User: A helical tryptophan sits in the site that this antibody Fv is modelled against, on excisionase from Actinomycetes. How does the starting design meet it?

Target: MGPDDKLLTPAELAEWRGTTIRSLAQERYMGRGPKFLKLGTRTVRYRVKDVREWLDESTRTITEG

Starting Fv: VH: QVQLVQSGAEVKKPGASVKVSCKASGYTFTKFDMHWVRQAPGQGLEWMGYIIPILYMAKYNEKFKGKATMTSDTSASTAYMELSSLRSDDTAVYYCARSKFGRSGMDYWGQGTTVTVSS VL: DIVMTQSPSTLSASVGDRVTITCKASQSIGNNLAWYQQKPGKAPKLLISDANKLQSGVPSRFSGSGSGTEFTLTISSLQPDDFATYFCQQYSGRRWTFGQGTKLEIK

This is the structural model for those sequences.
């Protein structure tokens, strides 16, 4: 099992992103942010692979400050 | 309380390799990204790239691709940088420095590791 | 690469003086700019992020201003501890770059 298959919780991702679990949930609802896994009815996880892909796509979009 | 402690000074011959470590304490290691910055004697600062520990992912300044390899060991809260095929112009102080995700300054720095390459 | 140009390269001043250091970017970087202080033999220390946000623990005599391509670091009343080299750094582009530094010396 390589790093691509490792799973992150919404809490872990939010901490690194500097955002909230609620903000991540809003992203998922709006169809934005990294792909995610829905495990059962209430459990969300993110694969490291999918977060990497999301980051690469976001980096291609230049944001003006 | 946040502290980045780097490995000791190294003296190497041309063609050798060196691996510098940067041990973090006082914060959750995977919450931040870790950068490497070098400073040649009497010169300014040069950004080399960074590692994202939670993603097991490194991003390099293109100038240092093939020269530097950046890794981390999350269980040891330690970042590493290996420099290969050392040349005399690789002589510098190498710093690790942490940043938040995205666009931010580097708020804490290690003490620096002097690498001297001489024949 | 975004080139960061500081001026002056060396600045002589006395304790109590008001000092301004300028940093120009070769293209707009918005507010994605940090200022660092470095003393000989020591690591850089972050003073200001996002052009004007003072880092915790940094004395209020330090301030930053500017956006786009021109930025300034101001020290309102120099103290003996402020004699050091100062670097600006942009984090807008793919590759982060530093200015060449400004050495602030005692007059």
């Amino acid at each position: 099992m390589g790093p691509d298959d490792k799973l992150l919780t919404p809490a872990e991702l939010a901490e690194w992103r500097g955002t909230t679990i609620r903000s991540l949930a809003q992203e998922r609802y709006m169809g934005r942010g990294p792909k995610f896994l829905k495990l059962g009815t209430r459990t969300v996880r993110y694969r490291v692979k999918d977060v990497r892909e999301w980051l690469d796509e976001s980096t291609r979009t230049i944001t003006e400050g | 309380q946040v502290q980045l402690v780097q490995s000791g000074a190294e003296v190497k011959k041309p063609g050798a390799s060196v691996k510098v470590s940067c041990k973090a304490s006082g914060y959750t290691f995977t919450k931040f990204d870790m950068h490497w910055v070098r400073q040649a004697p009497g010169q300014g600062l040069e950004w080399m790239g960074y590692i994202i520990p939670i993603l097991y992912m490194a991003k390099y300044n293109e100038k240092f691709k093939g020269k530097a390899t950046m890794t981390s060991d999350t269980s040891a809260s330690t970042a590493y940088m290996e420099l290969s095929s050392l040349r005399s112009d690789d002589t510098a102080v190498y710093y690790c420095a942490r940043s938040k995700f995205g666009r931010s300054g580097m708020d804490y720095w290690g003490q620096g590791t002097t690498v001297t390459v001489s024949s | 690469d975004i080139v960061m140009t500081q001026s002056p390269s060396t600045l002589s001043a006395s304790v109590g003086d008001r000092v301004t250091i300028t940093c120009k970017a070769s293209q707009s970087i918005g507010n994605n700019l940090a200022w660092y202080q470095q003393k000989p033999g020591k690591a850089p220390k972050l003073l200001i992020s996002d052009a004007n946000k003072l880092q915790s623990g940094v004395p209020s005599r330090f301030s930053g201003s500017g956006s786009g391509t021109e930025f300034t670091l101001t020290i309102s009343s120099l103290q003996p501890d402020d004699f050091a080299t100062y670097f600006c750094q942009q984090y807008s582009g793919r590759r982060w770059t530093f200015g060449q530094g400004t050495k602030l010396e005692i007059k």

Expert: That tryptophan is target W16, with numbering sequential along each chain. Heavy-chain D33 hydrogen-bonds to it, while heavy-chain I52, I54, L55 and F101 pack around it. Nearby, heavy-chain K59 forms a salt bridge with target D56. All structures here are predicted, and every outcome comes from comparing computed interfaces, with nothing measured.

User: What do heavy-chain Y56M and F101I do together with light-chain G30N?

Expert: Predicted affinity is far lower, so the start remains the baseline. Heavy-chain Y56 lies against target P3 and hydrogen-bonds to K6, while heavy-chain F101 contacts target W16, R17, W54 and L55. Losing both rings plausibly costs packing, but the mutant has no reliable pose and the mutations cannot be judged separately.

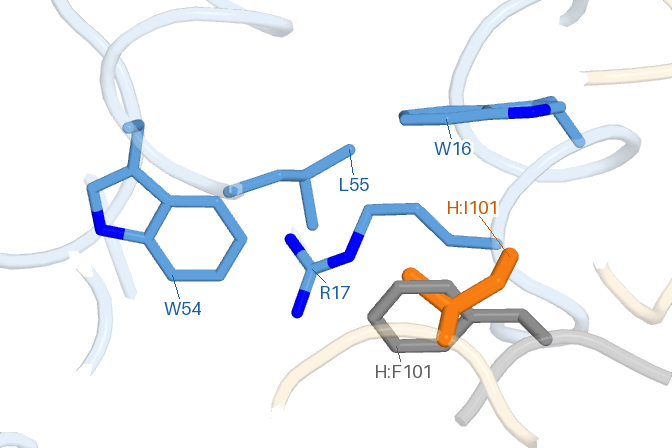
Heavy-chain F101I beside target W16, R17, W54 and L55, with the old side chain gray, the new one orange and target residues blue. Each close-up shows one of several predicted models, with close polar atoms joined by dashes; the text counts only contacts that most of the models share.

User: What about heavy-chain D33M alone?

Expert: It gives much lower predicted affinity. The complex is too uncertain to read, but methionine cannot reproduce aspartate's hydrogen bond to target W16, which suggests that this polar contact helps position the antibody.

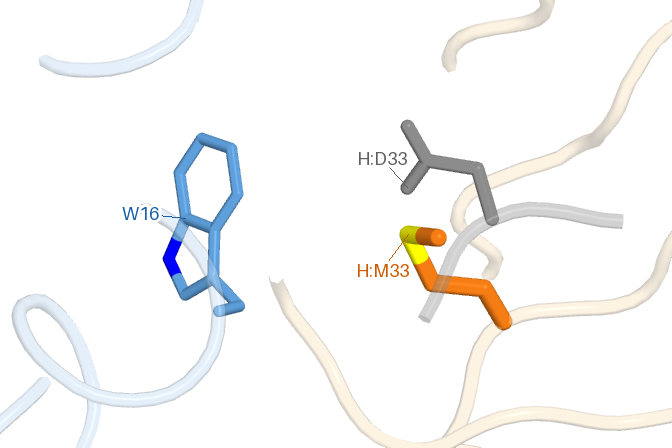
Heavy-chain D33M beside target W16.

User: And heavy-chain I54L with M57Y?

Expert: Predicted affinity is higher, and both mutations enter the baseline. The leucine keeps target L8 and W16 but leaves E12. The tyrosine retains methionine's contact with target R52, reaches target L55 and hydrogen-bonds to D56. Those gains may outweigh the heavy-chain K59 salt bridge, lost as the pose shifts, though neither mutation is tested alone.

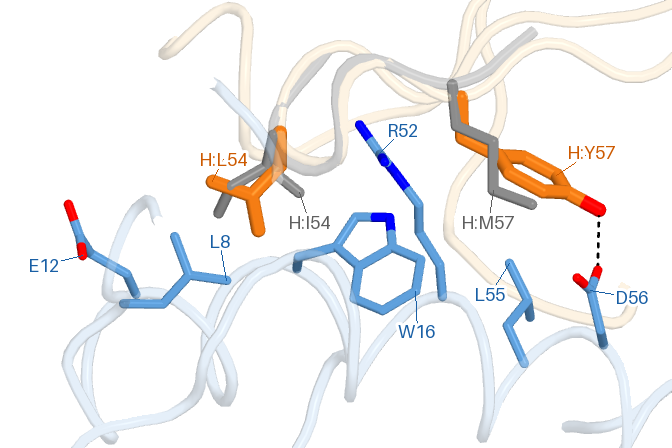
Heavy-chain I54L and M57Y among target L8, E12, W16, R52, L55 and D56.

User: How do heavy-chain T30L and I52F fare with light-chain Y91T?

Expert: This mutant's predicted affinity is far lower. In the baseline, heavy-chain I52 rests against target W16, heavy-chain T30 grazes it, and light-chain Y91 makes no lasting contact. Phenylalanine may crowd the tryptophan, but no dependable pose shows this.

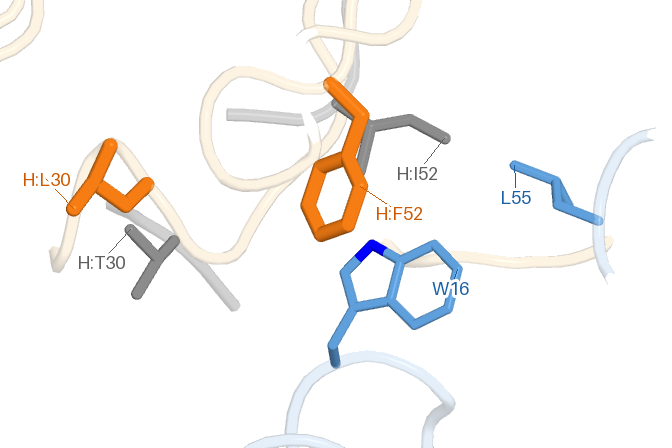
Heavy-chain I52F and T30L near target W16 and L55.

User: What happens with heavy-chain Y57E and A58P?

Expert: Affinity is predicted to be lower. Glutamate forms a salt bridge with target R52, and heavy-chain K59 regains its own, but tyrosine's contacts with target L55 and D56 disappear. Heavy-chain position 58 makes no steady contact either way. Charge pairing may be a poor substitute for the ring, or proline may strain the backbone.

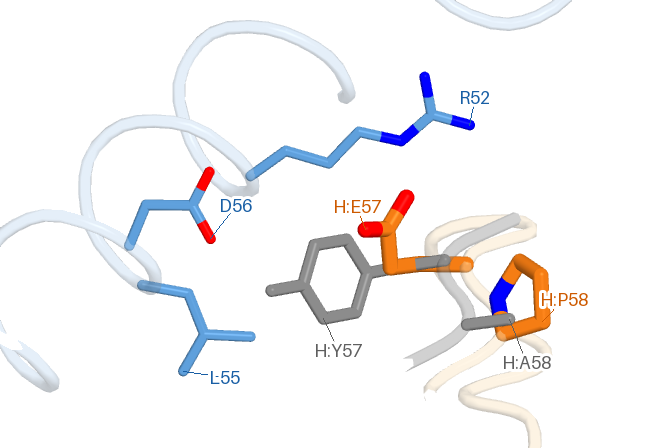
Heavy-chain Y57E and A58P with target R52, L55 and D56.

User: What does light-chain G93A do?

Expert: Predicted affinity comes out higher, making this the baseline. Alanine brushes target T63, where glycine has no steady contact, while heavy-chain Y56 loses its backbone hydrogen bond to target R52. These contacts hardly explain the gain; alanine might stiffen the loop.

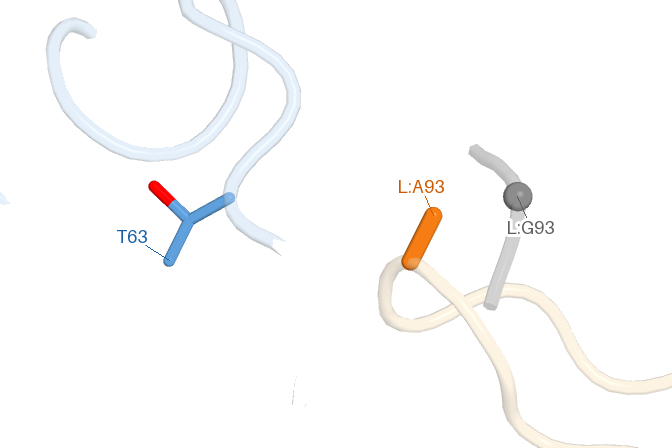
Light-chain G93A near target T63.

User: And heavy-chain T28H and I52G with light-chain N32Y?

Expert: Far lower affinity is predicted, with no trustworthy pose. Beforehand, heavy-chain T28 only skims target E15, and light-chain N32 has no stable contact. Glycine removes the side chain that heavy-chain I52 lays against target W16, a plausible cause that this mutant does not isolate.

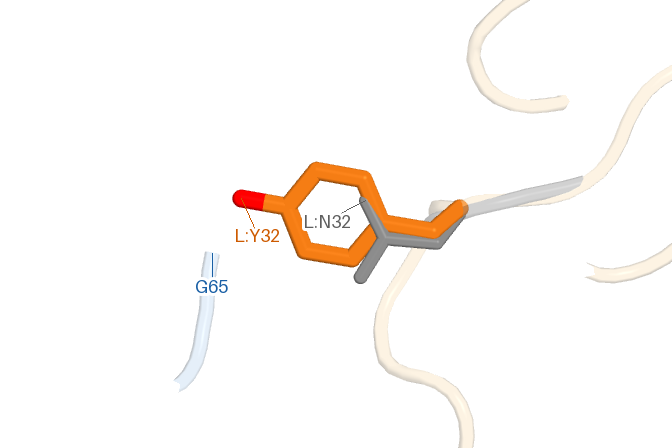
Light-chain N32Y near target G65, with the mutant laid onto the earlier design's pose.

User: What if heavy-chain Y57E is paired with F101Y?

Expert: The pair has lower predicted affinity. The new tyrosine keeps phenylalanine's packing partners, so suspicion falls on glutamate. It bridges to target R52 but gives up the hydrogen bond to target D56 and brings a like charge close to it.

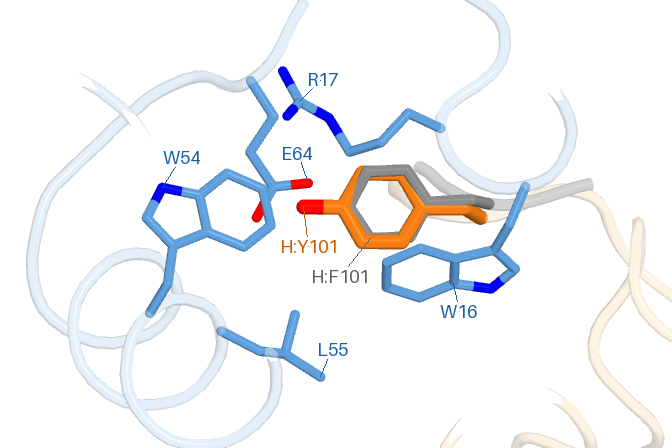
Heavy-chain F101Y among target W16, R17, W54, L55 and E64.

User: How about heavy-chain F101Y with light-chain Y91L and A93N?

Expert: Here predicted affinity is higher, and all three join the baseline. Heavy-chain Y101 keeps target W16, R17 and W54 and trades L55 for R60, which both new light-chain residues touch lightly. The pose shifts: heavy-chain K100 hydrogen-bonds to the target E15 backbone, and light-chain R94 gains a salt bridge with target D56 and packing against R60. The benefit may come through these unchanged residues, but no single mutation can take credit.

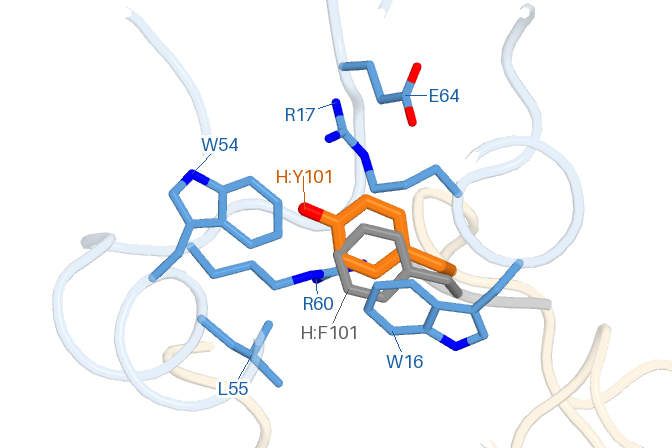
Heavy-chain F101Y with target W16, R17, W54, L55, R60 and E64.

User: What comes of heavy-chain Y57R, Y101A and R103K?

Expert: Predicted affinity falls far lower. Heavy-chain R57 pairs with target D56, but A101 keeps only target W16, and heavy-chain position 103 still lacks steady contact. As the pose moves, light-chain R94 loses its salt bridge. Removing the large ring probably leaves a gap that a new charge pair cannot offset.

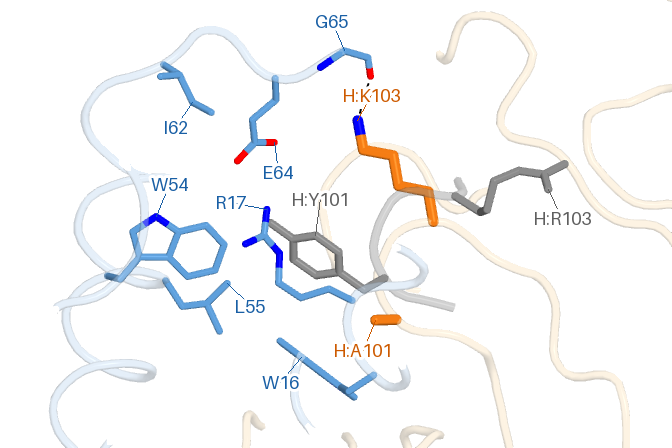
Heavy-chain Y101A and R103K with target residues including W16, R17, W54 and L55.

User: And heavy-chain Y57A with light-chain R94T?

Expert: That combination is much lower in predicted affinity. Alanine still meets target R52 but cannot hydrogen-bond to D56. Threonine merely grazes target T59, replacing arginine's contacts with target L55, D56 and R60. Heavy-chain K59 picks up target D56 in the shifted pose, apparently without making up for the shorter side chains.

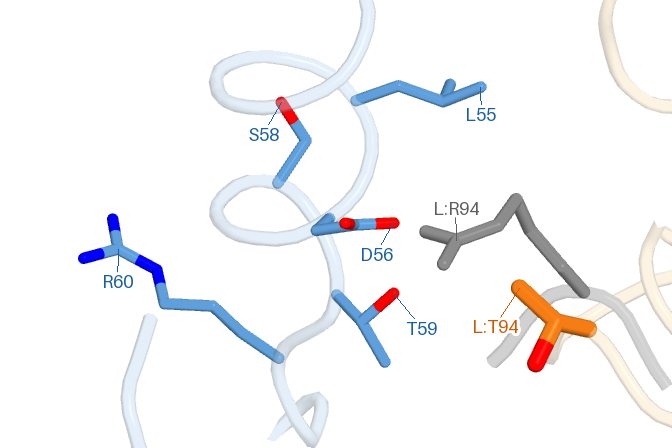
Light-chain R94T beside target L55, D56, S58, T59 and R60.

User: What does light-chain L91M change?

Expert: Predicted affinity is about the same, so the baseline keeps leucine. Its faint contact with target R60 disappears, as does packing on R60 by heavy-chain Y101 and light-chain R94, which gains target T59. The R60 contacts therefore seem dispensable.

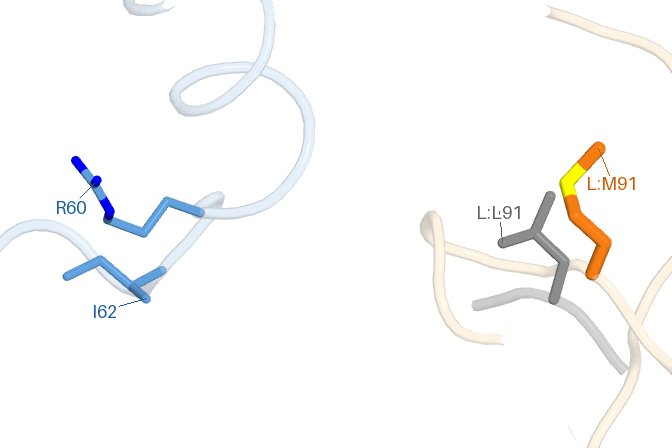
Light-chain L91M near target R60 and I62.

User: And heavy-chain S104I?

Expert: It leaves predicted affinity essentially unchanged and is not kept. Serine has no steady contact, and isoleucine only just reaches target T63, probably burying too little surface to help.

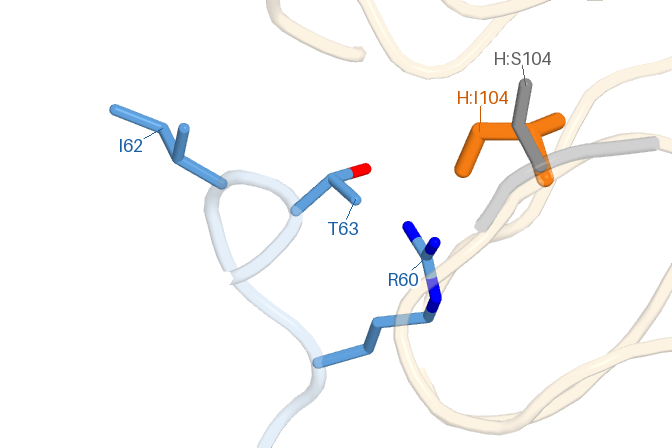
Heavy-chain S104I near target R60, I62 and T63.

User: How does heavy-chain R103I fare with light-chain R94Y?

Expert: Predicted affinity is lower than the baseline's. Heavy-chain position 103 has no lasting contact either way. The pose shifts, and the light-chain tyrosine only skims target T59, lacking arginine's salt bridge to target D56 and hydrogen bond to the target L55 backbone. Bulk seems unable to replace those polar contacts.

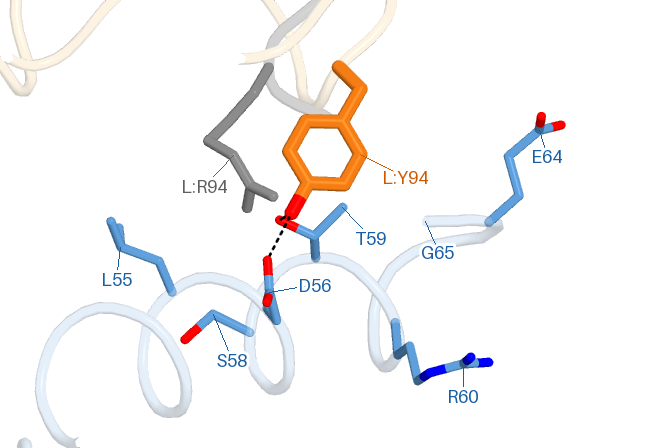
Light-chain R94Y with target residues including L55, D56, T59 and R60.

User: What about light-chain R94H alone?

Expert: Lower affinity is predicted. Histidine settles against target T59 and I62 instead of L55, D56 and R60, while heavy-chain Y101 loses target R17 and W54. This isolated mutation suggests that arginine's reach and positive charge matter here.

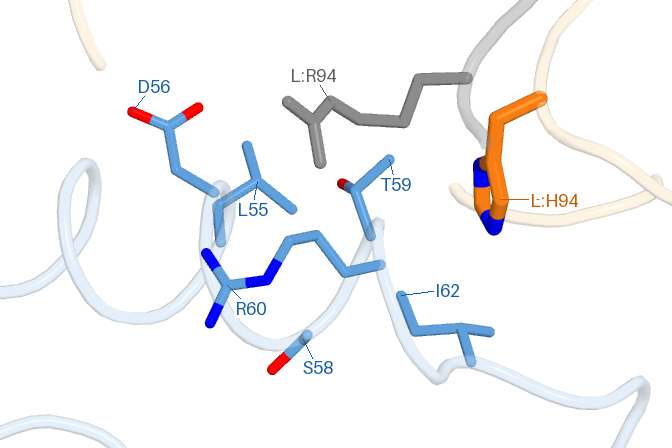
Light-chain R94H among target L55, D56, S58, T59, R60 and I62.

User: And heavy-chain S104R with light-chain L91G?

Expert: Predicted affinity holds roughly level, and the baseline stands. Arginine brushes target T63, while glycine drops leucine's slight contact with target R60. Both positions appear peripheral.

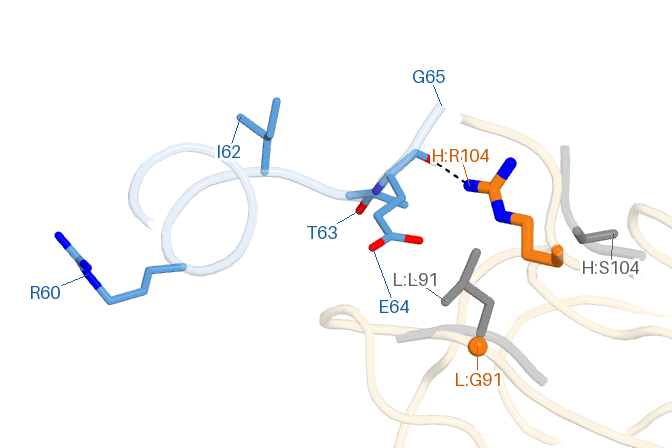
Heavy-chain S104R and light-chain L91G near target R60, I62, T63, E64 and G65.

User: Which design is best overall?

Expert: It carries heavy-chain I54L, M57Y and F101Y with light-chain Y91L and G93N. Its predicted affinity is far higher than the start's, and its interface is modelled confidently.

Final Fv: VH: QVQLVQSGAEVKKPGASVKVSCKASGYTFTKFDMHWVRQAPGQGLEWMGYIIPLLYYAKYNEKFKGKATMTSDTSASTAYMELSSLRSDDTAVYYCARSKYGRSGMDYWGQGTTVTVSS VL: DIVMTQSPSTLSASVGDRVTITCKASQSIGNNLAWYQQKPGKAPKLLISDANKLQSGVPSRFSGSGSGTEFTLTISSLQPDDFATYFCQQLSNRRWTFGQGTKLEIK

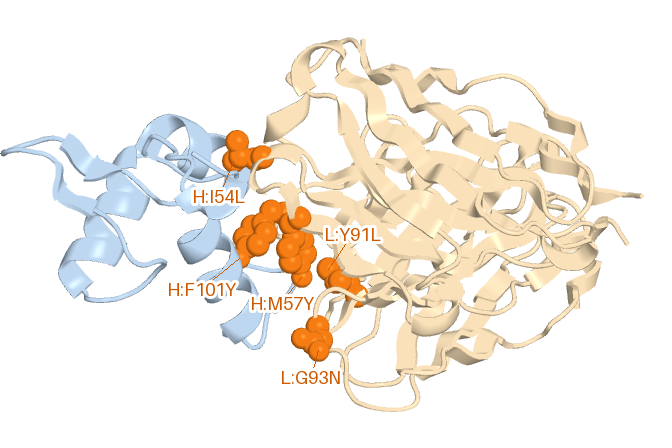
The whole final complex, with the target pale blue, the binder pale orange and side chains that differ from the start as orange spheres.

User: What does this target want from a binder?

Expert: The predictions favor enclosing target W16 with a hydrogen-bonding aspartate at heavy-chain 33, aliphatic side chains at heavy-chain 52, 54 and 55, and an aromatic ring at heavy-chain 101. Heavy-chain K100 adds hydrogen bonds to the adjoining target backbone, and heavy-chain Y56 covers target P3 and K6.

Around target R52, L55 and D56, they favor tyrosine at heavy-chain 57, which offers both packing and a hydrogen bond, and arginine at light-chain 94, which reaches both the backbone and the acidic side chain.

They argue against replacing heavy-chain D33 or light-chain R94. Combined mutants also caution against glycine or phenylalanine at heavy-chain 52, charged or tiny residues at heavy-chain 57, and losing the ring at heavy-chain 101. Heavy-chain 104 and light-chain 91 tolerate varied side chains with little predicted effect.